# A nanobody against a DUF600 domain-containing protein

The starting design is a nanobody (VHH) modelled against a DUF600 domain-containing protein from Eubacteriales. All structures and effects here are computed predictions, and none has been confirmed by experiment.

Target sequence: MYNITQEMKNKIQEMDEKIFKQWDYLKKAIPRIIHWSKKNNCKIYNIECVAQFGMSVDIYIFYKTDKELNIYKESNIIDLTKEAVMNILTEIGYVEEFNDKVRFSFDSDENVQRKYLGNYGLRLHDD

Starting nanobody: DVQLVESGGGLVQPGGSLRLSCAASESIADVPRLAWYRQGPGEQRELVAVISSENLMHYADSVKGRFTISRDNAKNMVYLLMSNLRPEDTAVYYCNRNVDAPWGQGTQVTVSS

Folding the sequences together gives this model.
């Protein structure tokens, strides 16, 4: 019988509490990150977050075009963006609650449209 | 009473890929959390991947980078794309909203050479 014990239900529910707390922080952070990017003339088109149960998170930042991405990679914009994200996560209390184990990936919506026919899930799977 | 029906399991060699599906009887658009679980014979059921209504995703450390959860609200489907499968991924896989909701029958994944 593949039933689940009450002890295991409790463990899963404890993990869910952490997951929902992390989601709450990320949902607060994303609009602030996007706002920062607009103010600093490096507008982000889309952000995807992929986390683990250990609370590390991969933050995927997508610019609209390949041209924008290439310009930003050739400048200090990528480093400034990483710094801004970490500052925002620190300011809202995320780093104190969880950790600073954040990885970054940068791509473009044009690449997602071209290689994955607009399917961001497949793009994230290919990482 | 939302019913979730798992499918897509099968026998696959190590390194292979499978795509599991979870069909919902009602709209999932406003369901805040959907998840895949798995359970081997004689083992406890464990959480594998979780997705929010805003497509925020979490994975067990053992499957991150190999498994991708997704949802298609228009089709009332949740998916688990599994790549680079290992023998330890062998289990019955279940889709559910939470541990207290009714469980489906699951779908068997067997990874064996």

Numbering is sequential along each chain and follows no antibody scheme. The nanobody's CDR2 lies between a target helix bearing I19, W23 and K27 and a target strand running from C49 to Q52, pairing backbones with A51 and the adjoining F53. R33 in CDR1 forms a salt bridge with target D16, while CDR3 reaches target K9, I12 and Q13. Each candidate is made from the baseline, the best design so far, and compared with it.

## R33A and L56I

With R33A and L56I, predicted affinity falls sharply. Binder R33 originally meets target D16 and F20, and binder L56 rests on W23, K27 and C49. The candidate cannot be placed reliably, so its new contacts are unknown. Losing the salt bridge is a plausible cause, though isoleucine's branching could also matter.

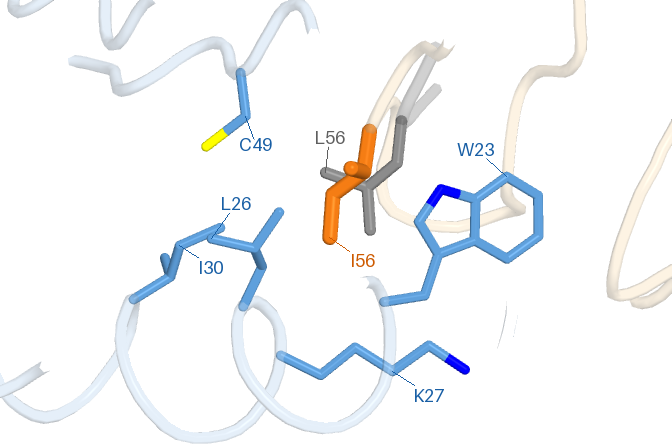
L56I beside target W23, K27 and C49, with the old side chain gray, the new one orange and target residues blue. Each close-up shows one of several predicted models, with close polar atoms joined by dashes; only those that persist from model to model count as bonds in the text.

## P32R and R33T

P32R with R33T gives a much poorer predicted binder. In CDR1, P32 only grazes target W23, and its replacement finds no lasting partner. Threonine at 33 touches target F20 and W23 but gives up the salt bridge to D16. An arginine one position earlier apparently cannot stand in for R33.

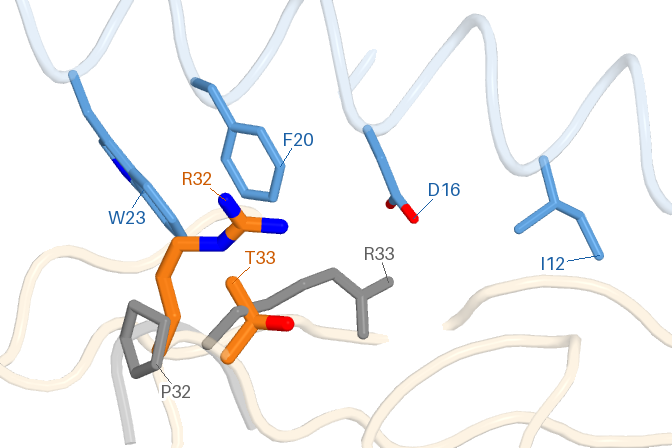
R33T and P32R near target D16, F20 and W23.

## S52D and Y59F

The CDR2 pair S52D and Y59F is expected to hurt. Binder D52 stays against target W23 and adds a salt bridge to K27, while F59 keeps tyrosine's contact with target V50 and its backbone bonds to A51 and F53. Desolvating a carboxylate beside tryptophan may cost more than the bridge returns, but the lost tyrosine hydroxyl could contribute too.

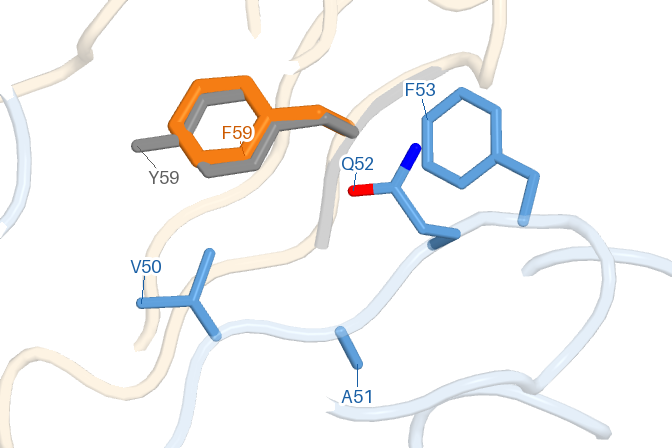
Y59F alongside target V50, A51, Q52 and F53.

## P32R and L56Y

Combining P32R with L56Y leaves predicted affinity about level. Binder R32 now reaches target F20. Tyrosine at 56 keeps W23 and K27 and exchanges C49 for I30, suggesting that this target patch has room for a ring. Since P32R is tolerated here, suspicion for the earlier drop shifts toward R33T.

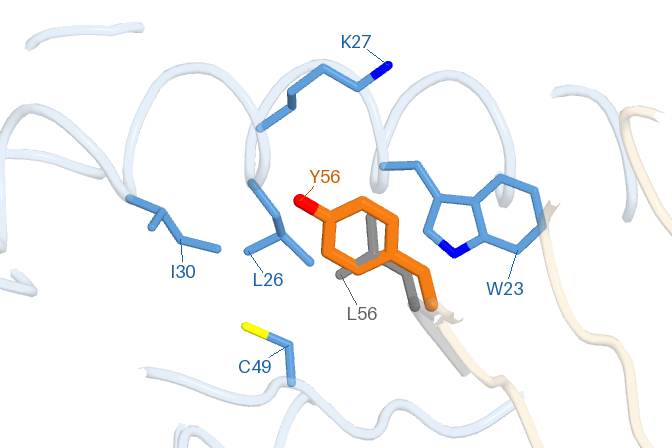
L56Y among target W23, L26, K27, I30 and C49.

## V31L

V31L is predicted to be neutral. Neither valine nor leucine at this CDR1 position stays in contact with the target, so the extra carbon has no target surface to bury.

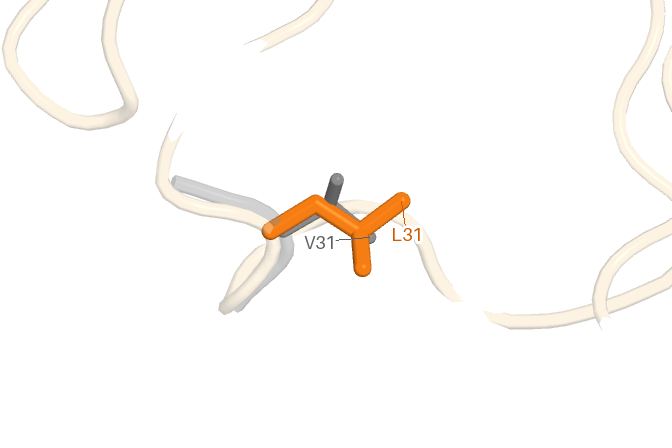
V31L, with no target residue close enough to draw.

## E54D

Predicted affinity hardly moves with E54D. Glutamate at this CDR2 position lies against target K27, and the shorter aspartate keeps that contact while forming a salt bridge. Such ion pairs often gain little when they must compete with water.

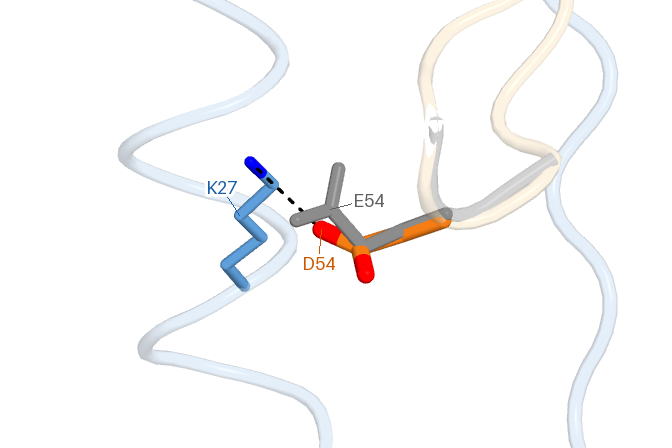
E54D next to target K27.

## V50Y and S52L

V50Y and S52L together are predicted to destabilize the complex substantially. Binder V50 sits between target W23 and F53, whereas tyrosine leaves both for D16 and I19. Leucine at 52 adds target F20 to serine's contact with W23, and binder R33 packs less closely against D16. The added bulk probably crowds a region suited to small side chains.

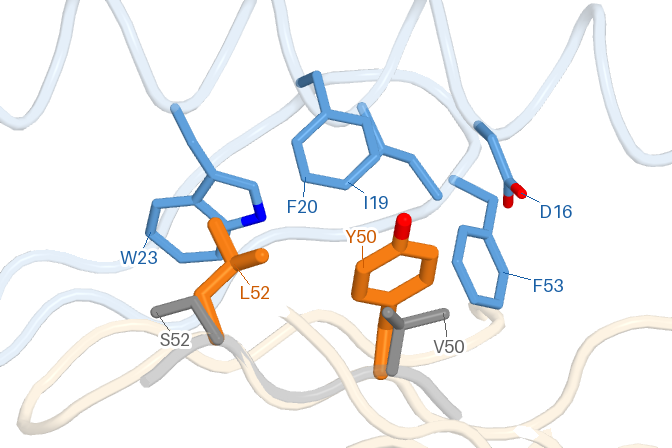
V50Y and S52L with target D16, I19, F20, W23 and F53.

## L56S and V99Q

Introducing L56S and V99Q causes a large fall in predicted affinity. Serine at 56 retains only target W23, losing K27 and C49. In CDR3, glutamine keeps valine's contacts with target K9 and I12 and hydrogen-bonds to Q13 and the K9 backbone. Both mutations give up hydrophobic character, which the new bonds seemingly cannot repay.

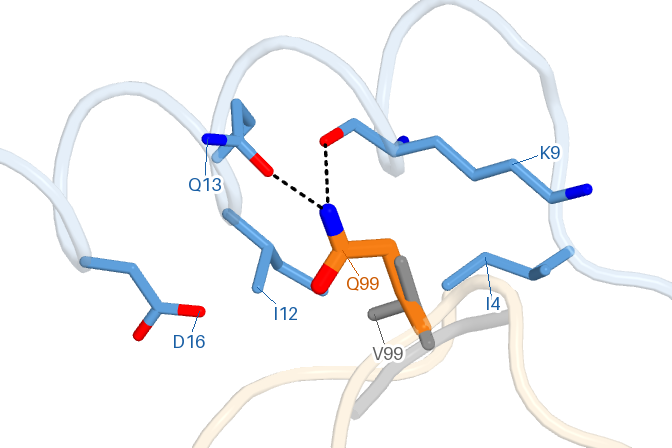
V99Q near target K9, I12 and Q13.

## L56M

L56M makes an about equally good predicted binder. Methionine keeps target W23 and K27 and trades C49 for L26, so a flexible hydrophobic chain appears to cover this patch as well as leucine does.

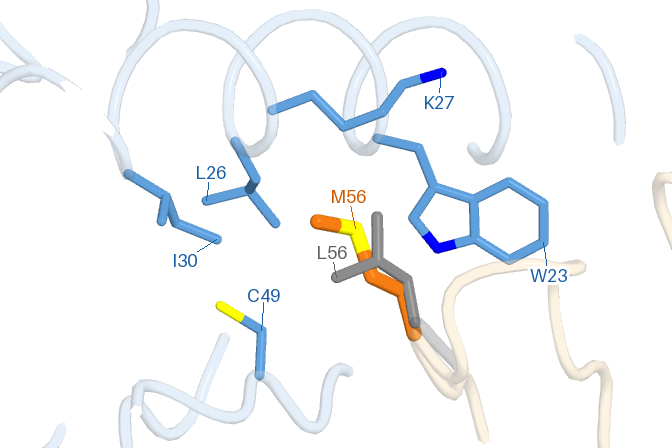
L56M against target W23, L26, K27, I30 and C49.

## V31I

V31I is expected neither to help nor to hurt. Like valine and leucine, isoleucine at this CDR1 position makes no sustained contact with the target.

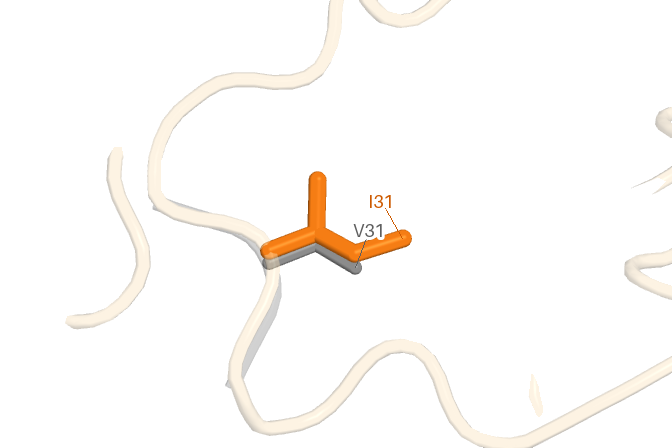
V31I, with no target residue near enough to be shown.

## L56W and H58M

With L56W and H58M, predicted affinity rises. Tryptophan keeps leucine's target partners, W23, K27 and C49, and extends over L26 and I30. Methionine at 58 loses histidine's hydrogen bonds to target Q22 and W23 but stays among I19, W23, A51 and F53 and adds Q52. Broader hydrophobic burial is a reasonable explanation, although neither mutation can be credited alone. Both enter the baseline.

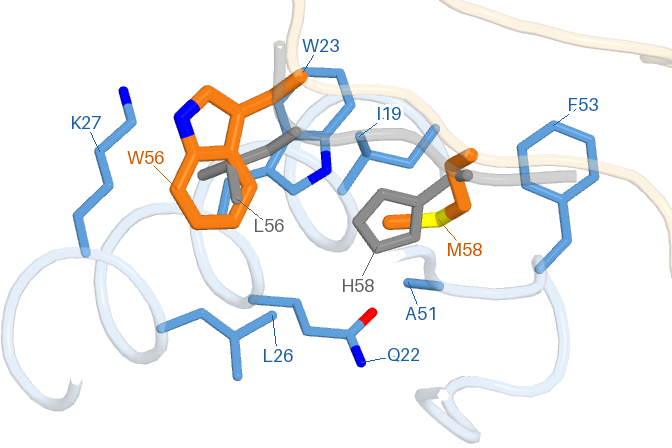
H58M and L56W with target I19, Q22, W23, L26, K27, A51 and F53.

## I51V and M58Y

I51V with M58Y is expected to hurt badly. Binder position 51 merely brushes target W23 before and after. Tyrosine at 58 hydrogen-bonds to the backbone of target Q52 and F53 and reaches M55, but leaves W23, while binder V50 loses I19 and F53. The long, rigid side chain may disturb this pocket, though I51V could also alter the nanobody's own packing.

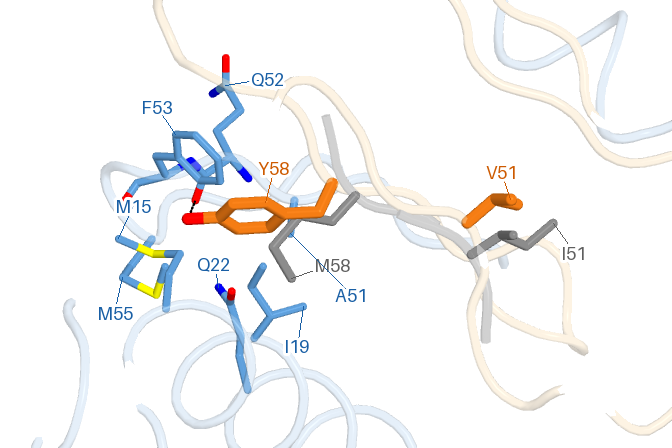
M58Y and I51V near target I19, Q22, A51, Q52, F53 and M55.

## M57K and Y59H

M57K with Y59H yields a better predicted binder. In this baseline, binder M57 only skims the target, and lysine does likewise near W23, V50 and A51. Histidine at 59 gives up tyrosine's contact with target V50 but preserves the backbone bonds to A51 and F53. Elsewhere, binder D61 gains a hydrogen bond to the backbone of target G54, and R33 settles closer to D16. The mutated residues' own contacts do not explain the gain. Both mutations are carried forward.

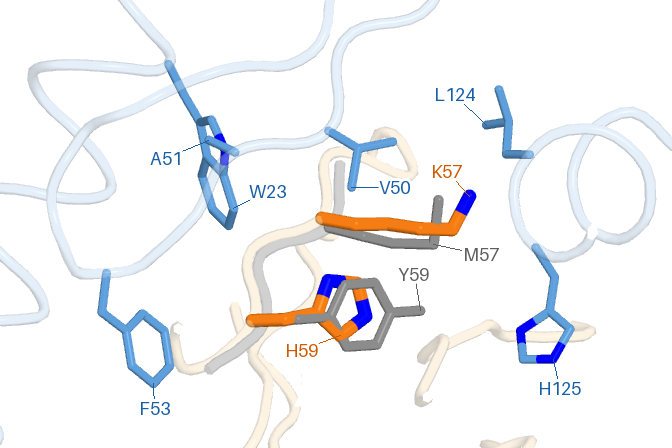
Y59H and M57K beside target W23, V50, A51, F53, L124 and H125.

## R33I and W56M

R33I and W56M are predicted to destabilize the complex severely. Isoleucine at 33 touches target F20 and W23 but cannot pair with D16. Methionine at 56 keeps tryptophan's partners apart from I30. Less coverage there may contribute, but every candidate lacking R33 has dropped steeply, which points toward the salt bridge.

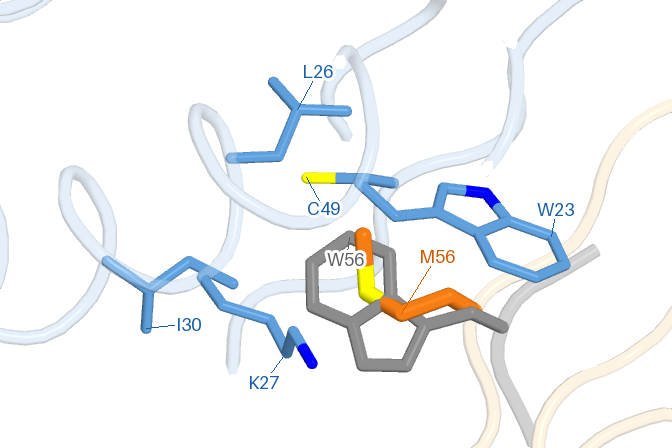
W56M with target W23, L26, K27, I30 and C49.

## E54L and D100Y

Predicted affinity falls with E54L and D100Y. Binder E54 now has a salt bridge to target K27, which leucine hardly reaches. In CDR3, tyrosine replaces the salt bridge from D100 to target K9 with packing against K9 and Q13 and a hydrogen bond to Q13. These lysines seem to prefer acidic partners, though the separate costs are unknown.

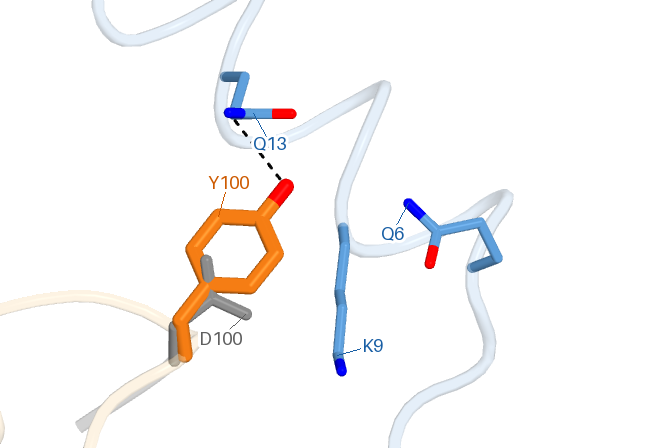
D100Y near target Q6, K9 and Q13.

## I51L and K57D

I51L with K57D makes a far poorer predicted binder. Both original residues touch the target only lightly, around W23, and the candidate has no dependable binding geometry to inspect. Reversing the charge at 57 or repacking beneath CDR2 might be responsible, but contacts cannot settle it.

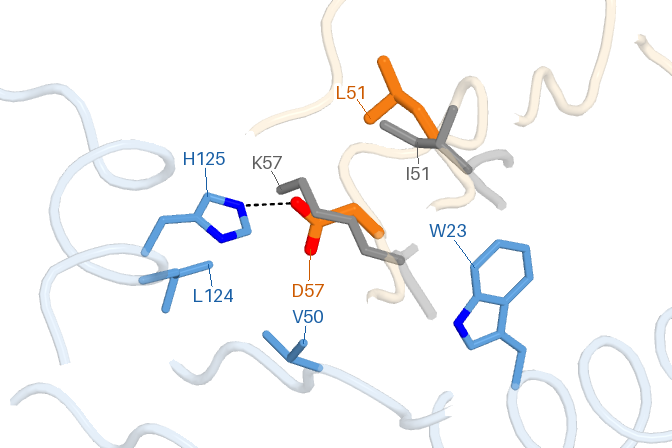
K57D and I51L with target W23, V50, L124 and H125.

## M58S

M58S is predicted to stabilize the complex. Serine gives up methionine's contacts with target Q22, Q52 and M55, keeps I19, W23, A51 and F53, and hydrogen-bonds to W23, as the original histidine did. A small polar group may satisfy the tryptophan without crowding the pocket. This candidate becomes the baseline.

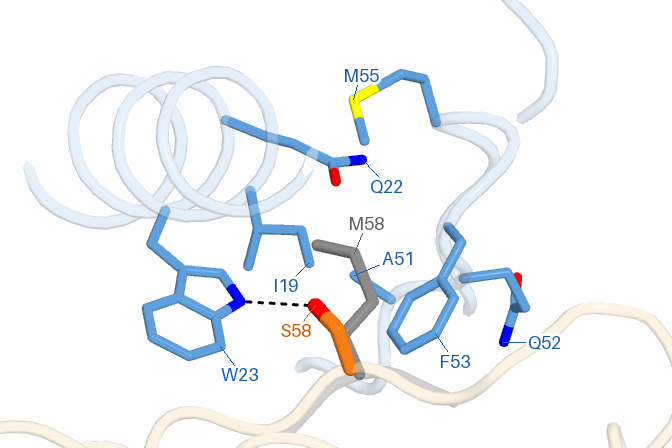
M58S among target I19, Q22, W23, A51, Q52, F53 and M55.

## The final design

The best design carries L56W, M57K, H58S and Y59H, all in CDR2. It is a much better predicted binder than the start, and its interface is modelled with confidence.

Final nanobody: DVQLVESGGGLVQPGGSLRLSCAASESIADVPRLAWYRQGPGEQRELVAVISSENWKSHADSVKGRFTISRDNAKNMVYLLMSNLRPEDTAVYYCNRNVDAPWGQGTQVTVSS

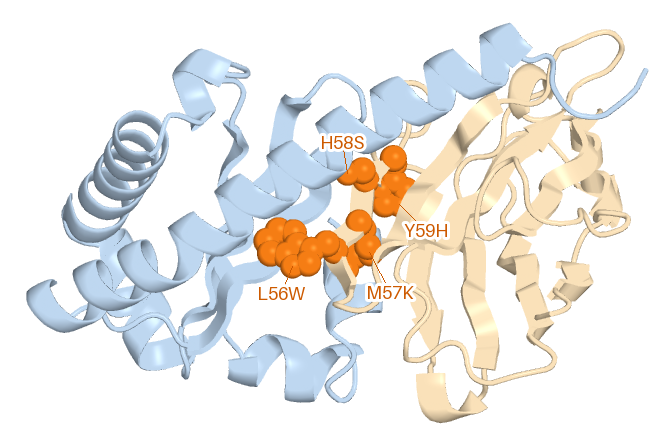
The final complex, with the target pale blue, the binder pale orange and the side chains that differ from the start as orange spheres.

## What this target wants

The predictions favor a CDR2 fitted closely around target W23 and paired by its backbone with A51 and F53. Binder position 56 suits a large hydrophobic side chain, with tryptophan covering target W23, L26, K27, I30 and C49. Position 58 prefers serine to methionine, the only gain traced to a single mutation. Small residues at 50 and 52 and a hydrophobic V99 appear worth keeping, while K57 and H59 are supported only as a pair.

Around that core, the predictions favor complementary charges: binder R33 opposite target D16, an acid at 54 opposite K27, and D100 opposite K9. The framework completes the interface, with L47 and A60 on target F53, K64 on D58, and T68 and S83 on H125.

On the evidence of paired mutations, the predictions argue against removing R33, enlarging 50 and 52 together, replacing I51, or placing serine at 56, aspartate at 52 or 57, or tyrosine at 58. Hydrophobic swaps at 31 offer no predicted gain, and an added hydrogen bond or salt bridge does not by itself make a better predicted binder.